# Side-chain changes in a nanobody against the Pam3 plug protein gp18

The starting design was a nanobody (VHH) of 125 residues, modelled against a cyanophage baseplate Pam3 plug gp18 domain-containing protein. The target sequence may represent a single domain of that protein.

Target sequence: MNISEIPLSADNQNFAITIAGTAYRMRLVWRDAFWCLDLLNGDQTSIALSLPLLAGADLLAPYAYLNLGFSMFVNSDTEGQENPTKTDLGIYSHLYVVTE

Starting design: EVQLVESGGGVVQPGGSLRLSCAASGFTLSRYFMSWVRQAPGKGPEWVSSIIFNTDYTLYADSVKGRFTISRDNSKNTLYLQMNSLRPEDTALYYCARDKVPGLGEILDDHFDHSSQGTLVTVSS

The predicted pose of the binder on its target:
């Protein structure tokens, strides 16, 4: 079991990432009230689109049937705040990946 | 200052149950990645179970799945490990720890920044 922080910035972003030896692509987009994450295969075909970055549960819970082999969570450094804000992503709020 | 104080260890027969407690002070337990770790005599530390921040997401080592349950009580700022169907190989010093979270691809020598001293669990007939 490993947990790691995925480094982010408070900008819309698109990047390649390797999780447990497998290449993926992630896109983050701010949508009015919250950040959304798209998870794609390394060849850019879709896995999960428009995942809201909400605290309290595995972001990938609706996609457990895919057996991706990892889970994702957000957490804030700020007491009383749960979800990342437009300006604090990657600074005071964080995206984590958990692998078995 | 950050402190973790565990209790609930003891001697139990195979098939028995124990519940370990770990009281946290100096930080809010539910804001962290919390783990139970055990160390059998003459062996290195073995990760047992973890709970992810303020969620119901829990993780277990294969050796304890279906027998052990990690939980927390946020009102008491306390972490628990319910150990059922205990076996002689579960004999160890058990401690709770606050896990570090490295950046992706980063390797840490020690995954914990704070640990309790440990409570002995002995499973023998």
């Amino acid at each position: 079991m490993n947990i790691s922080e995925i480094p982010l910035s408070a900008d819309n972003q698109n990047f390649a990432i390797t999780i447990a030896g497998t290449a993926y692509r992630m896109r983050l987009v701010w949508r009015d009230a919250f950040w959304c994450l798209d998870l794609l295969n390394g060849d850019q075909t879709s896995i999960a689109l428009s995942l809201p970055l909400l605290a309290g549960a595995d972001l990938l819970a609706p996609y457990a049937y895919l057996n991706l082999g990892f889970s994702m969570f957000v957490n804030s450094d700020t007491e009383g705040q749960e979800n990342p804000t437009k300006t604090d992503l990657g600074i005071y709020s964080h995206l984590y990946v958990v692998t078995e | 200052e950050v402190q973790l104080v565990e209790s609930g260890g003891g001697v139990v027969q195979p098939g028995g149950s124990l519940r370990l407690s770990c009281a946290a002070s100096g930080f809010t337990l539910s804001r962290y990645f919390m783990s139970w770790v055990r160390q059998a005599p003459g062996k290195g530390p073995e990760w047992v179970s973890s709970i992810i921040f303020n969620t119901d997401y829990t993780l277990y080592a294969d050796s304890v799945k279906g027998r052990f349950t990690i939980s927390r009580d946020n009102s008491k700022n306390t972490l628990y490990l319910q150990m059922n169907s205990l076996r002689p190989e579960d004999t160890a010093l058990y401690y709770c720890a606050r896990d570090k979270v490295p950046g992706l691809g980063e390797i840490l020598d020690d995954h914990f920044d704070h640990s309790s001293q440990g409570t002995l669990v002995t499973v023998s007939s």

All structures were predictions, and each change was judged by how its modelled interface scored, with no measurement of binding. Residues are numbered sequentially along each chain, without an antibody numbering scheme.

In the starting model, the nanobody lay across several strands of the target. Binder F33, W47 and L59 gathered around target M1, while R31 in CDR1 reached target N75 through E79. CDR2 covered target I3, G56, S71, F73, N75 and Y96. CDR3 ran alongside the strand from target I3 to E5, where binder P102 and L104 formed main-chain hydrogen bonds with E5. Each round made one change to the baseline, meaning the best design up to that point.

## Round 1: Y57L

Binder Y57 in CDR2 hydrogen-bonded to target S71 and rested against F73. With leucine in its place, the design scored below the baseline and had no reliable predicted pose. Leucine lacks both the hydroxyl and the ring, so either loss may have mattered.

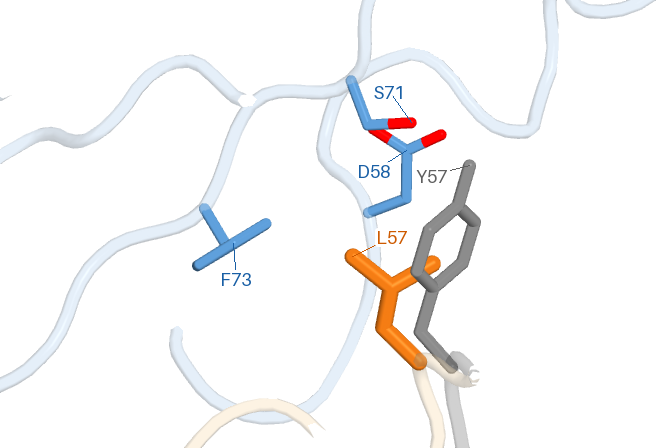
Y57L is shown near target D58, S71 and F73, with the old side chain in gray, the new one in orange and target residues in blue. Only one of the repeated predictions is pictured each time, with dashes for its possible hydrogen bonds; a bond that most other predictions lack is treated as absent in the text.

## Round 2: T55W

Tryptophan replaced binder T55, a small CDR2 residue lying against G56 in a target loop. The variant scored far below the baseline, and its placement was uncertain. A glycine allows close approach to the target backbone, which probably left too little room for an indole.

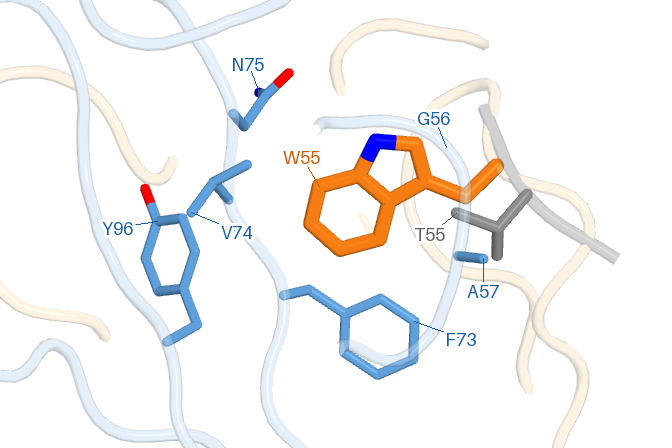
T55W is shown with target G56, A57, F73 and N75.

## Round 3: R31Y

Binder R31 formed a salt bridge with target E79, lay against D77 and hydrogen-bonded to the backbone of S76 and D77, while its own backbone bonded to N75. Changing it to tyrosine gave a score below the baseline. No dependable pose emerged, but a neutral ring would be expected to suit this acidic loop less well than a flexible, positively charged hydrogen-bond donor.

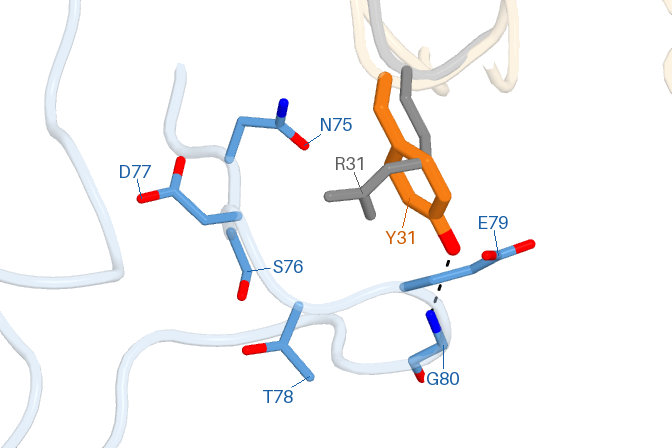
R31Y is shown beside the target segment from N75 to G80.

## Round 4: F53Y

This change added a hydroxyl to binder F53, whose ring sat among target I3, N75 and Y96. The result scored far below the baseline and could not be placed with confidence. The tip of the ring may have been too enclosed to accept a polar group without a clash or an unsatisfied hydrogen bond.

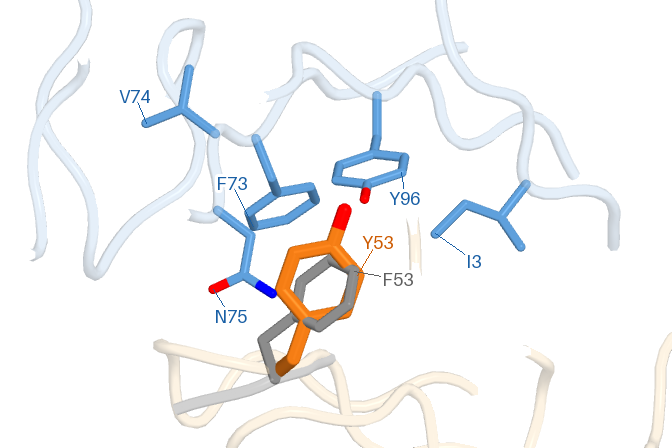
F53Y is laid onto the earlier design's pose, near target I3, F73, N75 and Y96.

## Round 5: Y57W

Binder Y57, the partner of target S71 and F73, was next changed to tryptophan. This design scored below the baseline, with no trustworthy pose. As neither leucine nor a larger aromatic matched tyrosine, the site seemed to favor a ring of that size with a hydroxyl able to reach target S71.

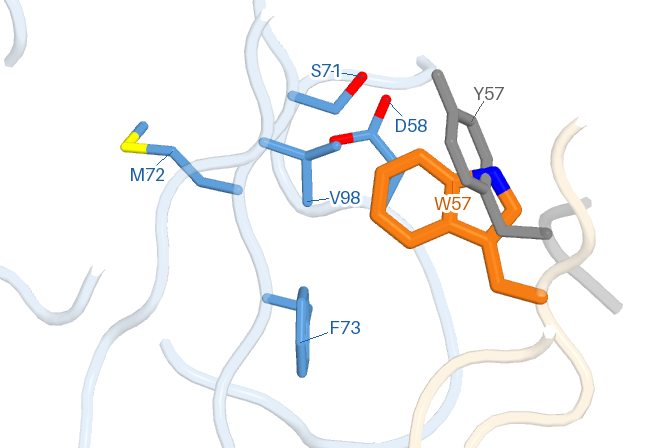
Y57W is shown with target D58, S71, F73 and V98.

## Round 6: P102N

Asparagine replaced binder P102 in CDR3, which shared a backbone hydrogen bond with target E5. The score fell far below the baseline, and the pose was unresolved. Proline restricts the main chain and may have held the loop in a shape suited to pairing with the target strand.

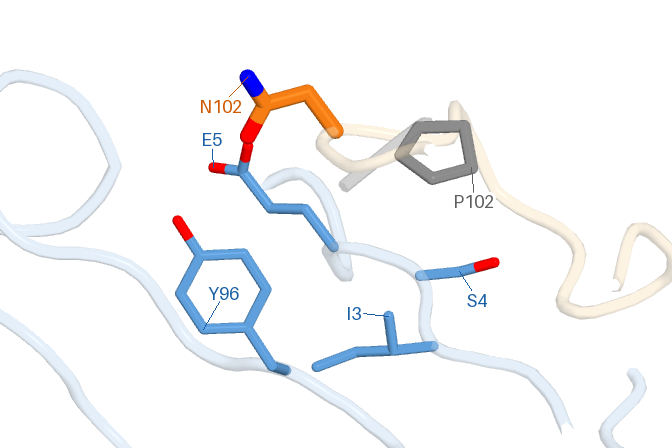
P102N is shown near target I3, S4, E5 and Y96.

## Round 7: G103R

Binder G103, which only grazed target S4 and E5, was changed to arginine. The variant scored above the baseline, until then still the starting design, and replaced it. R103 lay against target P7, and binder V101 gained a contact with target E5. No salt bridge appeared, so the benefit probably came from added packing where glycine had offered no side chain.

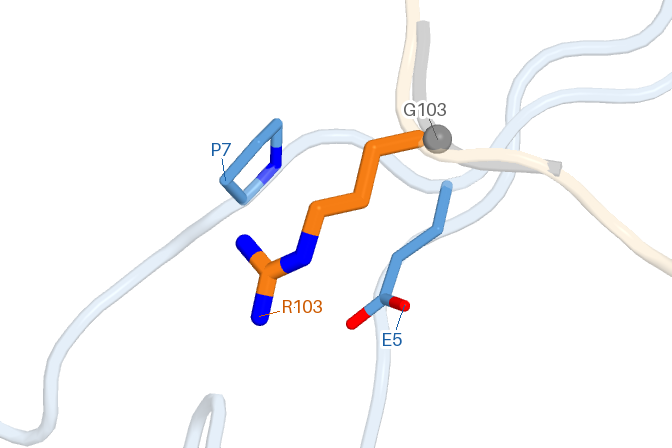
G103R is shown beside target E5 and P7.

## Round 8: L104D

Binder L104 touched target S4 and I17 with its side chain and bonded to the E5 backbone. Aspartate here scored far below the baseline and yielded no credible pose. A carboxylate would lose the nonpolar contact with target I17, would be costly to remove from water, and might also be repelled by E5.

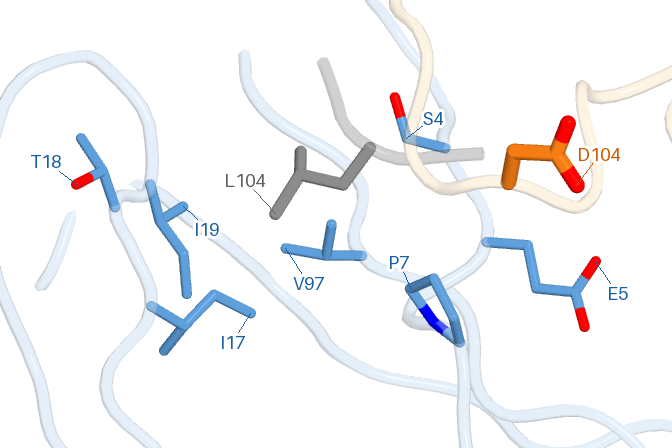
L104D is laid onto the earlier design's pose, near target S4, E5, I17 and V97.

## Round 9: F53G

Glycine at binder position 53 removed the ring that met target I3, N75 and Y96. The design scored below the baseline. G53 made only slight contact with target N75, and the pose shifted. Binder F33 lost target M1 and gained Y96, while the hydrogen bonds from binder R31 to target N75 and from binder Y57 to target S71 disappeared. Taken with F53Y, this suggested that phenylalanine seated the nanobody in a closely fitting site, where a gap was tolerated better than an extra hydroxyl.

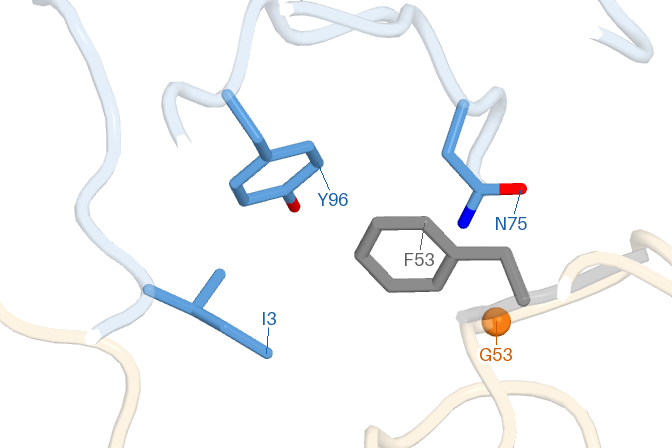
F53G is shown with target I3, N75 and Y96.

## Round 10: P102V

Binder P102, paired through its backbone with target E5, was changed to valine. This variant scored far below the baseline, and its position on the target was unclear. Valine is nonpolar and close to proline in size, so the result pointed to the backbone constraint of the ring as the likely requirement.

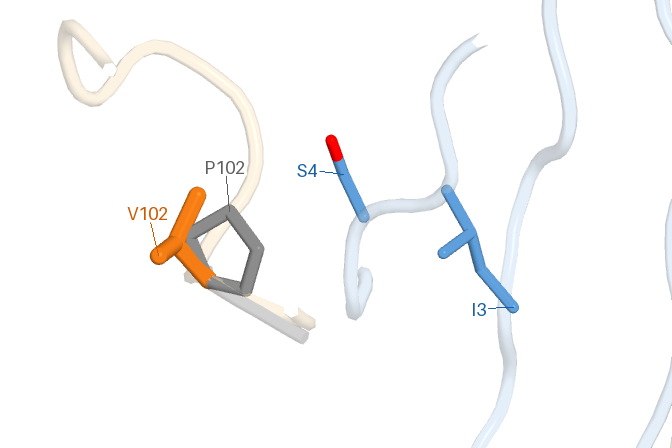
P102V is shown near target I3 and S4.

## Round 11: I52V

Binder I52 in CDR2 leaned on target F73, and valine shortened it by one carbon. Scoring above the baseline, this change was carried forward with G103R. V52 still met target F73, and binder T28 in CDR1 gained a hydrogen bond to target E79. The smaller side chain may have let the loops settle differently, although the local contacts did not explain the gain.

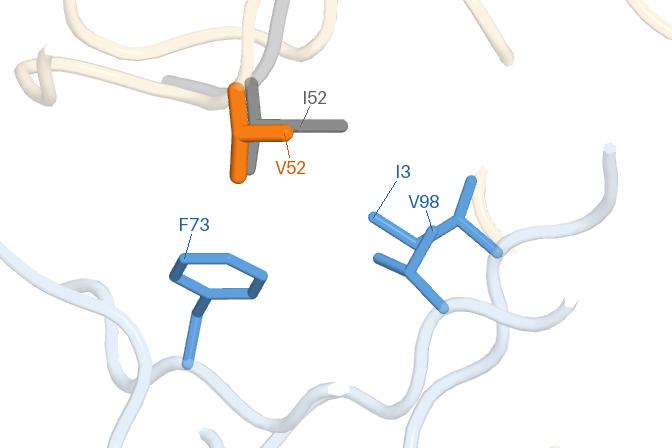
I52V is shown with target I3, F73 and V98.

## Round 12: T55S

In the new baseline, binder T55 touched both G56 and F73 of the target. Serine, which keeps the hydroxyl but lacks the methyl group, scored below that baseline. S55 retained only target G56. The bond from binder T28 to target E79 and the contact of binder V101 with target E5 were also lost. Threonine appeared to be the best fit of the three residues tried, offering more packing than serine without the bulk of tryptophan.

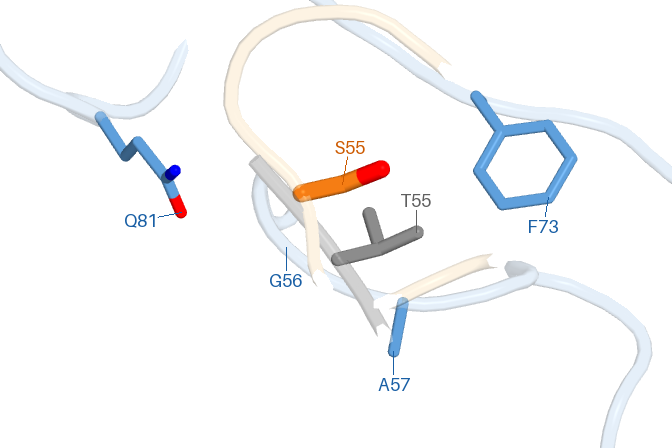
T55S is shown beside target G56, A57 and F73.

## Round 13: L104N

Asparagine replaced binder L104, which lay against target S4 and I17 and paired with the E5 backbone. The design scored far below the baseline and lacked a reliable pose. Because a neutral amide fared much like aspartate, charge alone was unlikely to explain round 8. The loss of hydrophobic packing, probably against target I17, fitted both results.

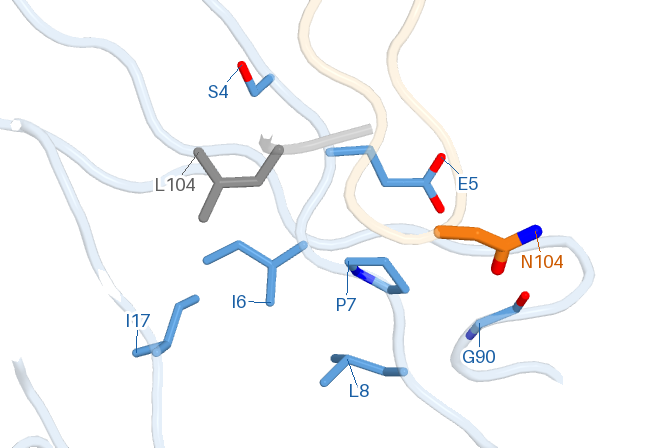
L104N is laid onto the earlier design's pose, near target S4, E5, P7 and I17.

## Round 14: V101W

Binder V101 in CDR3, nestled among target I3, S4, E5 and Y96, was enlarged to tryptophan. Its score dropped far below the baseline, and no convincing complex was predicted. An indole in this confined space may have pushed CDR3 away from the target strand.

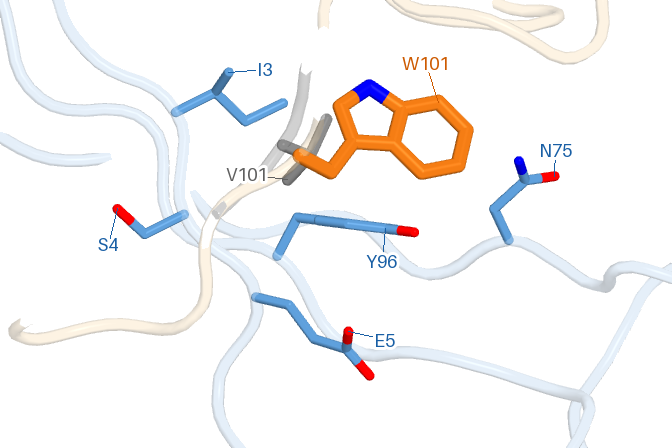
V101W is shown among target I3, S4, E5 and Y96.

## Round 15: P102N

The change of binder P102 to asparagine was repeated on the baseline carrying G103R and I52V, where proline still bonded to the target E5 backbone. Again it scored far below the baseline. This time the pose could be read, and N102 kept the backbone bond. Binder F33 and L104 gained contacts with target V98 and V97, respectively, while binder T28 lost its bond to target E79 and binder T55 parted from target F73. The backbone bond alone thus seemed insufficient, consistent with a role for proline in shaping the loop.

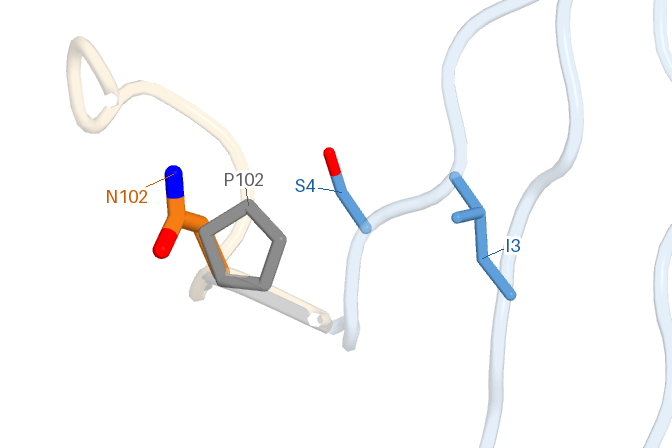
P102N is shown beside target I3 and S4.

## Round 16: D99W

Tryptophan replaced binder D99, which sat near the start of CDR3 and scarcely reached target I3. The variant scored above the baseline and was kept. W99 rested against target M1, also a partner of binder F33 and W47. Exchanging a carboxylate for a broad aromatic surface probably gave the methionine a more complete nonpolar surround.

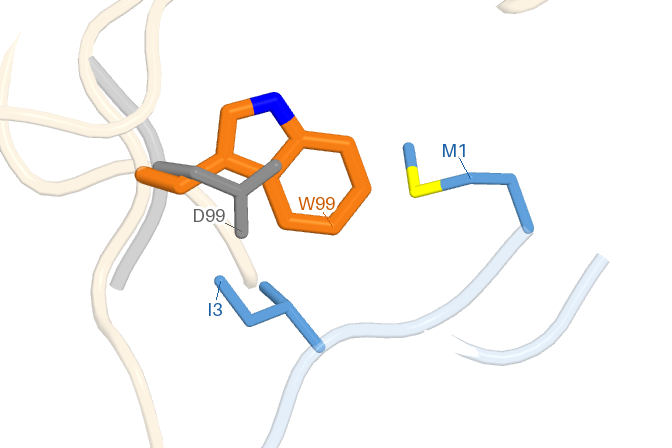
D99W is shown with target M1 and I3.

## Round 17: R103L

Binder R103, in contact with target P7, was changed to leucine. The design scored about level with the baseline, so arginine stayed. L103 touched target E5 instead of P7. Positive charge therefore seemed dispensable here, with one packing contact perhaps standing in for another.

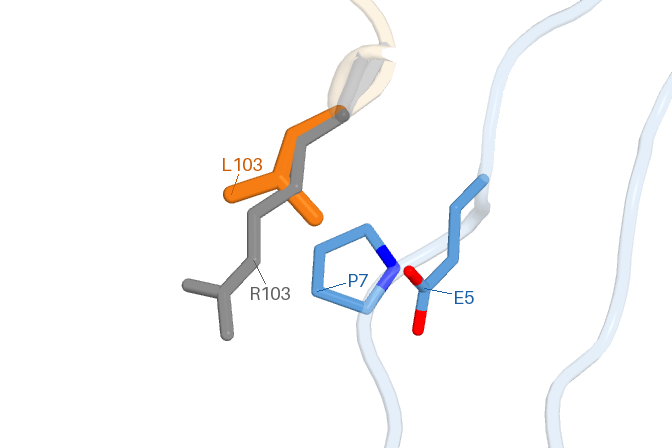
R103L is shown near target E5 and P7.

## Round 18: V101N

Binder V101, at this stage touching target I3, S4 and Y96, was changed to asparagine. The result scored far below the baseline. N101 kept only the contact with target Y96, although binder W99 now reached target I3. Read alongside V101W, this suggested that the position needed a side chain that was both compact and nonpolar.

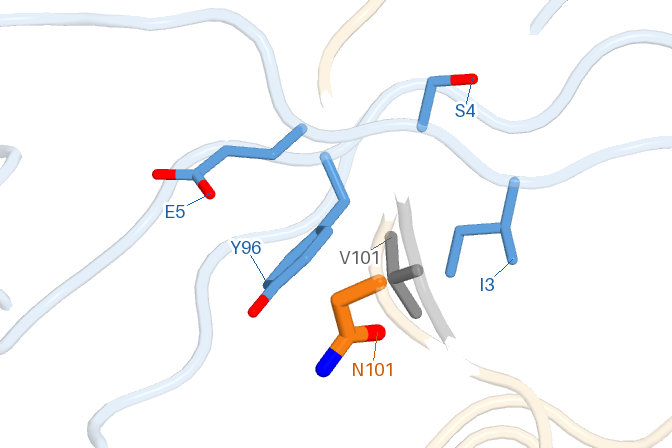
V101N is shown among target I3, S4, E5 and Y96.

## The design carrying I52V, D99W and G103R

The highest-ranked variant in the series was the one from round 16, which combined I52V, D99W and G103R. It scored far above the starting design, and its interface was predicted with confidence.

Final design: EVQLVESGGGVVQPGGSLRLSCAASGFTLSRYFMSWVRQAPGKGPEWVSSIVFNTDYTLYADSVKGRFTISRDNSKNTLYLQMNSLRPEDTALYYCARWKVPRLGEILDDHFDHSSQGTLVTVSS

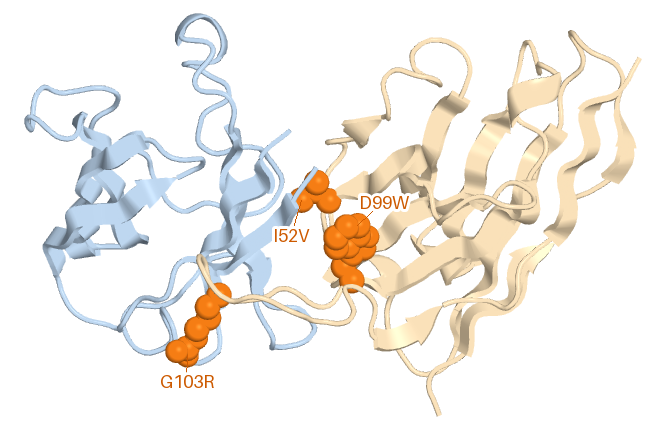
The whole final complex is shown with the target in pale blue, the binder in pale orange and the side chains from I52V, D99W and G103R as orange spheres.

The predictions favored a binder that covered the target's exposed strands with closely fitted nonpolar side chains. The core was binder F53 and V101 against target I3 and Y96, together with binder L104 against target I17. These positions called for phenylalanine at 53, a compact hydrophobic residue at 101 and an aliphatic one at 104. Proline was preferred at 102, probably to support backbone pairing with target E5.

Around this core, the models favored arginine at binder position 31 for the acidic loop at target D77 and E79, and tyrosine at 57 for target S71 and F73. Small branched residues, valine at 52 and threonine at 55, completed the packing around target F73. Added bulk was favored where the starting design had made little contact, with tryptophan at binder position 99 beside target M1, and arginine or leucine at 103 near target P7 and E5.

The predictions weighed most heavily against polar residues at binder positions 101 and 104, a hydroxyl on the ring at 53, tryptophan at 55 or 101, and replacement of the proline at 102.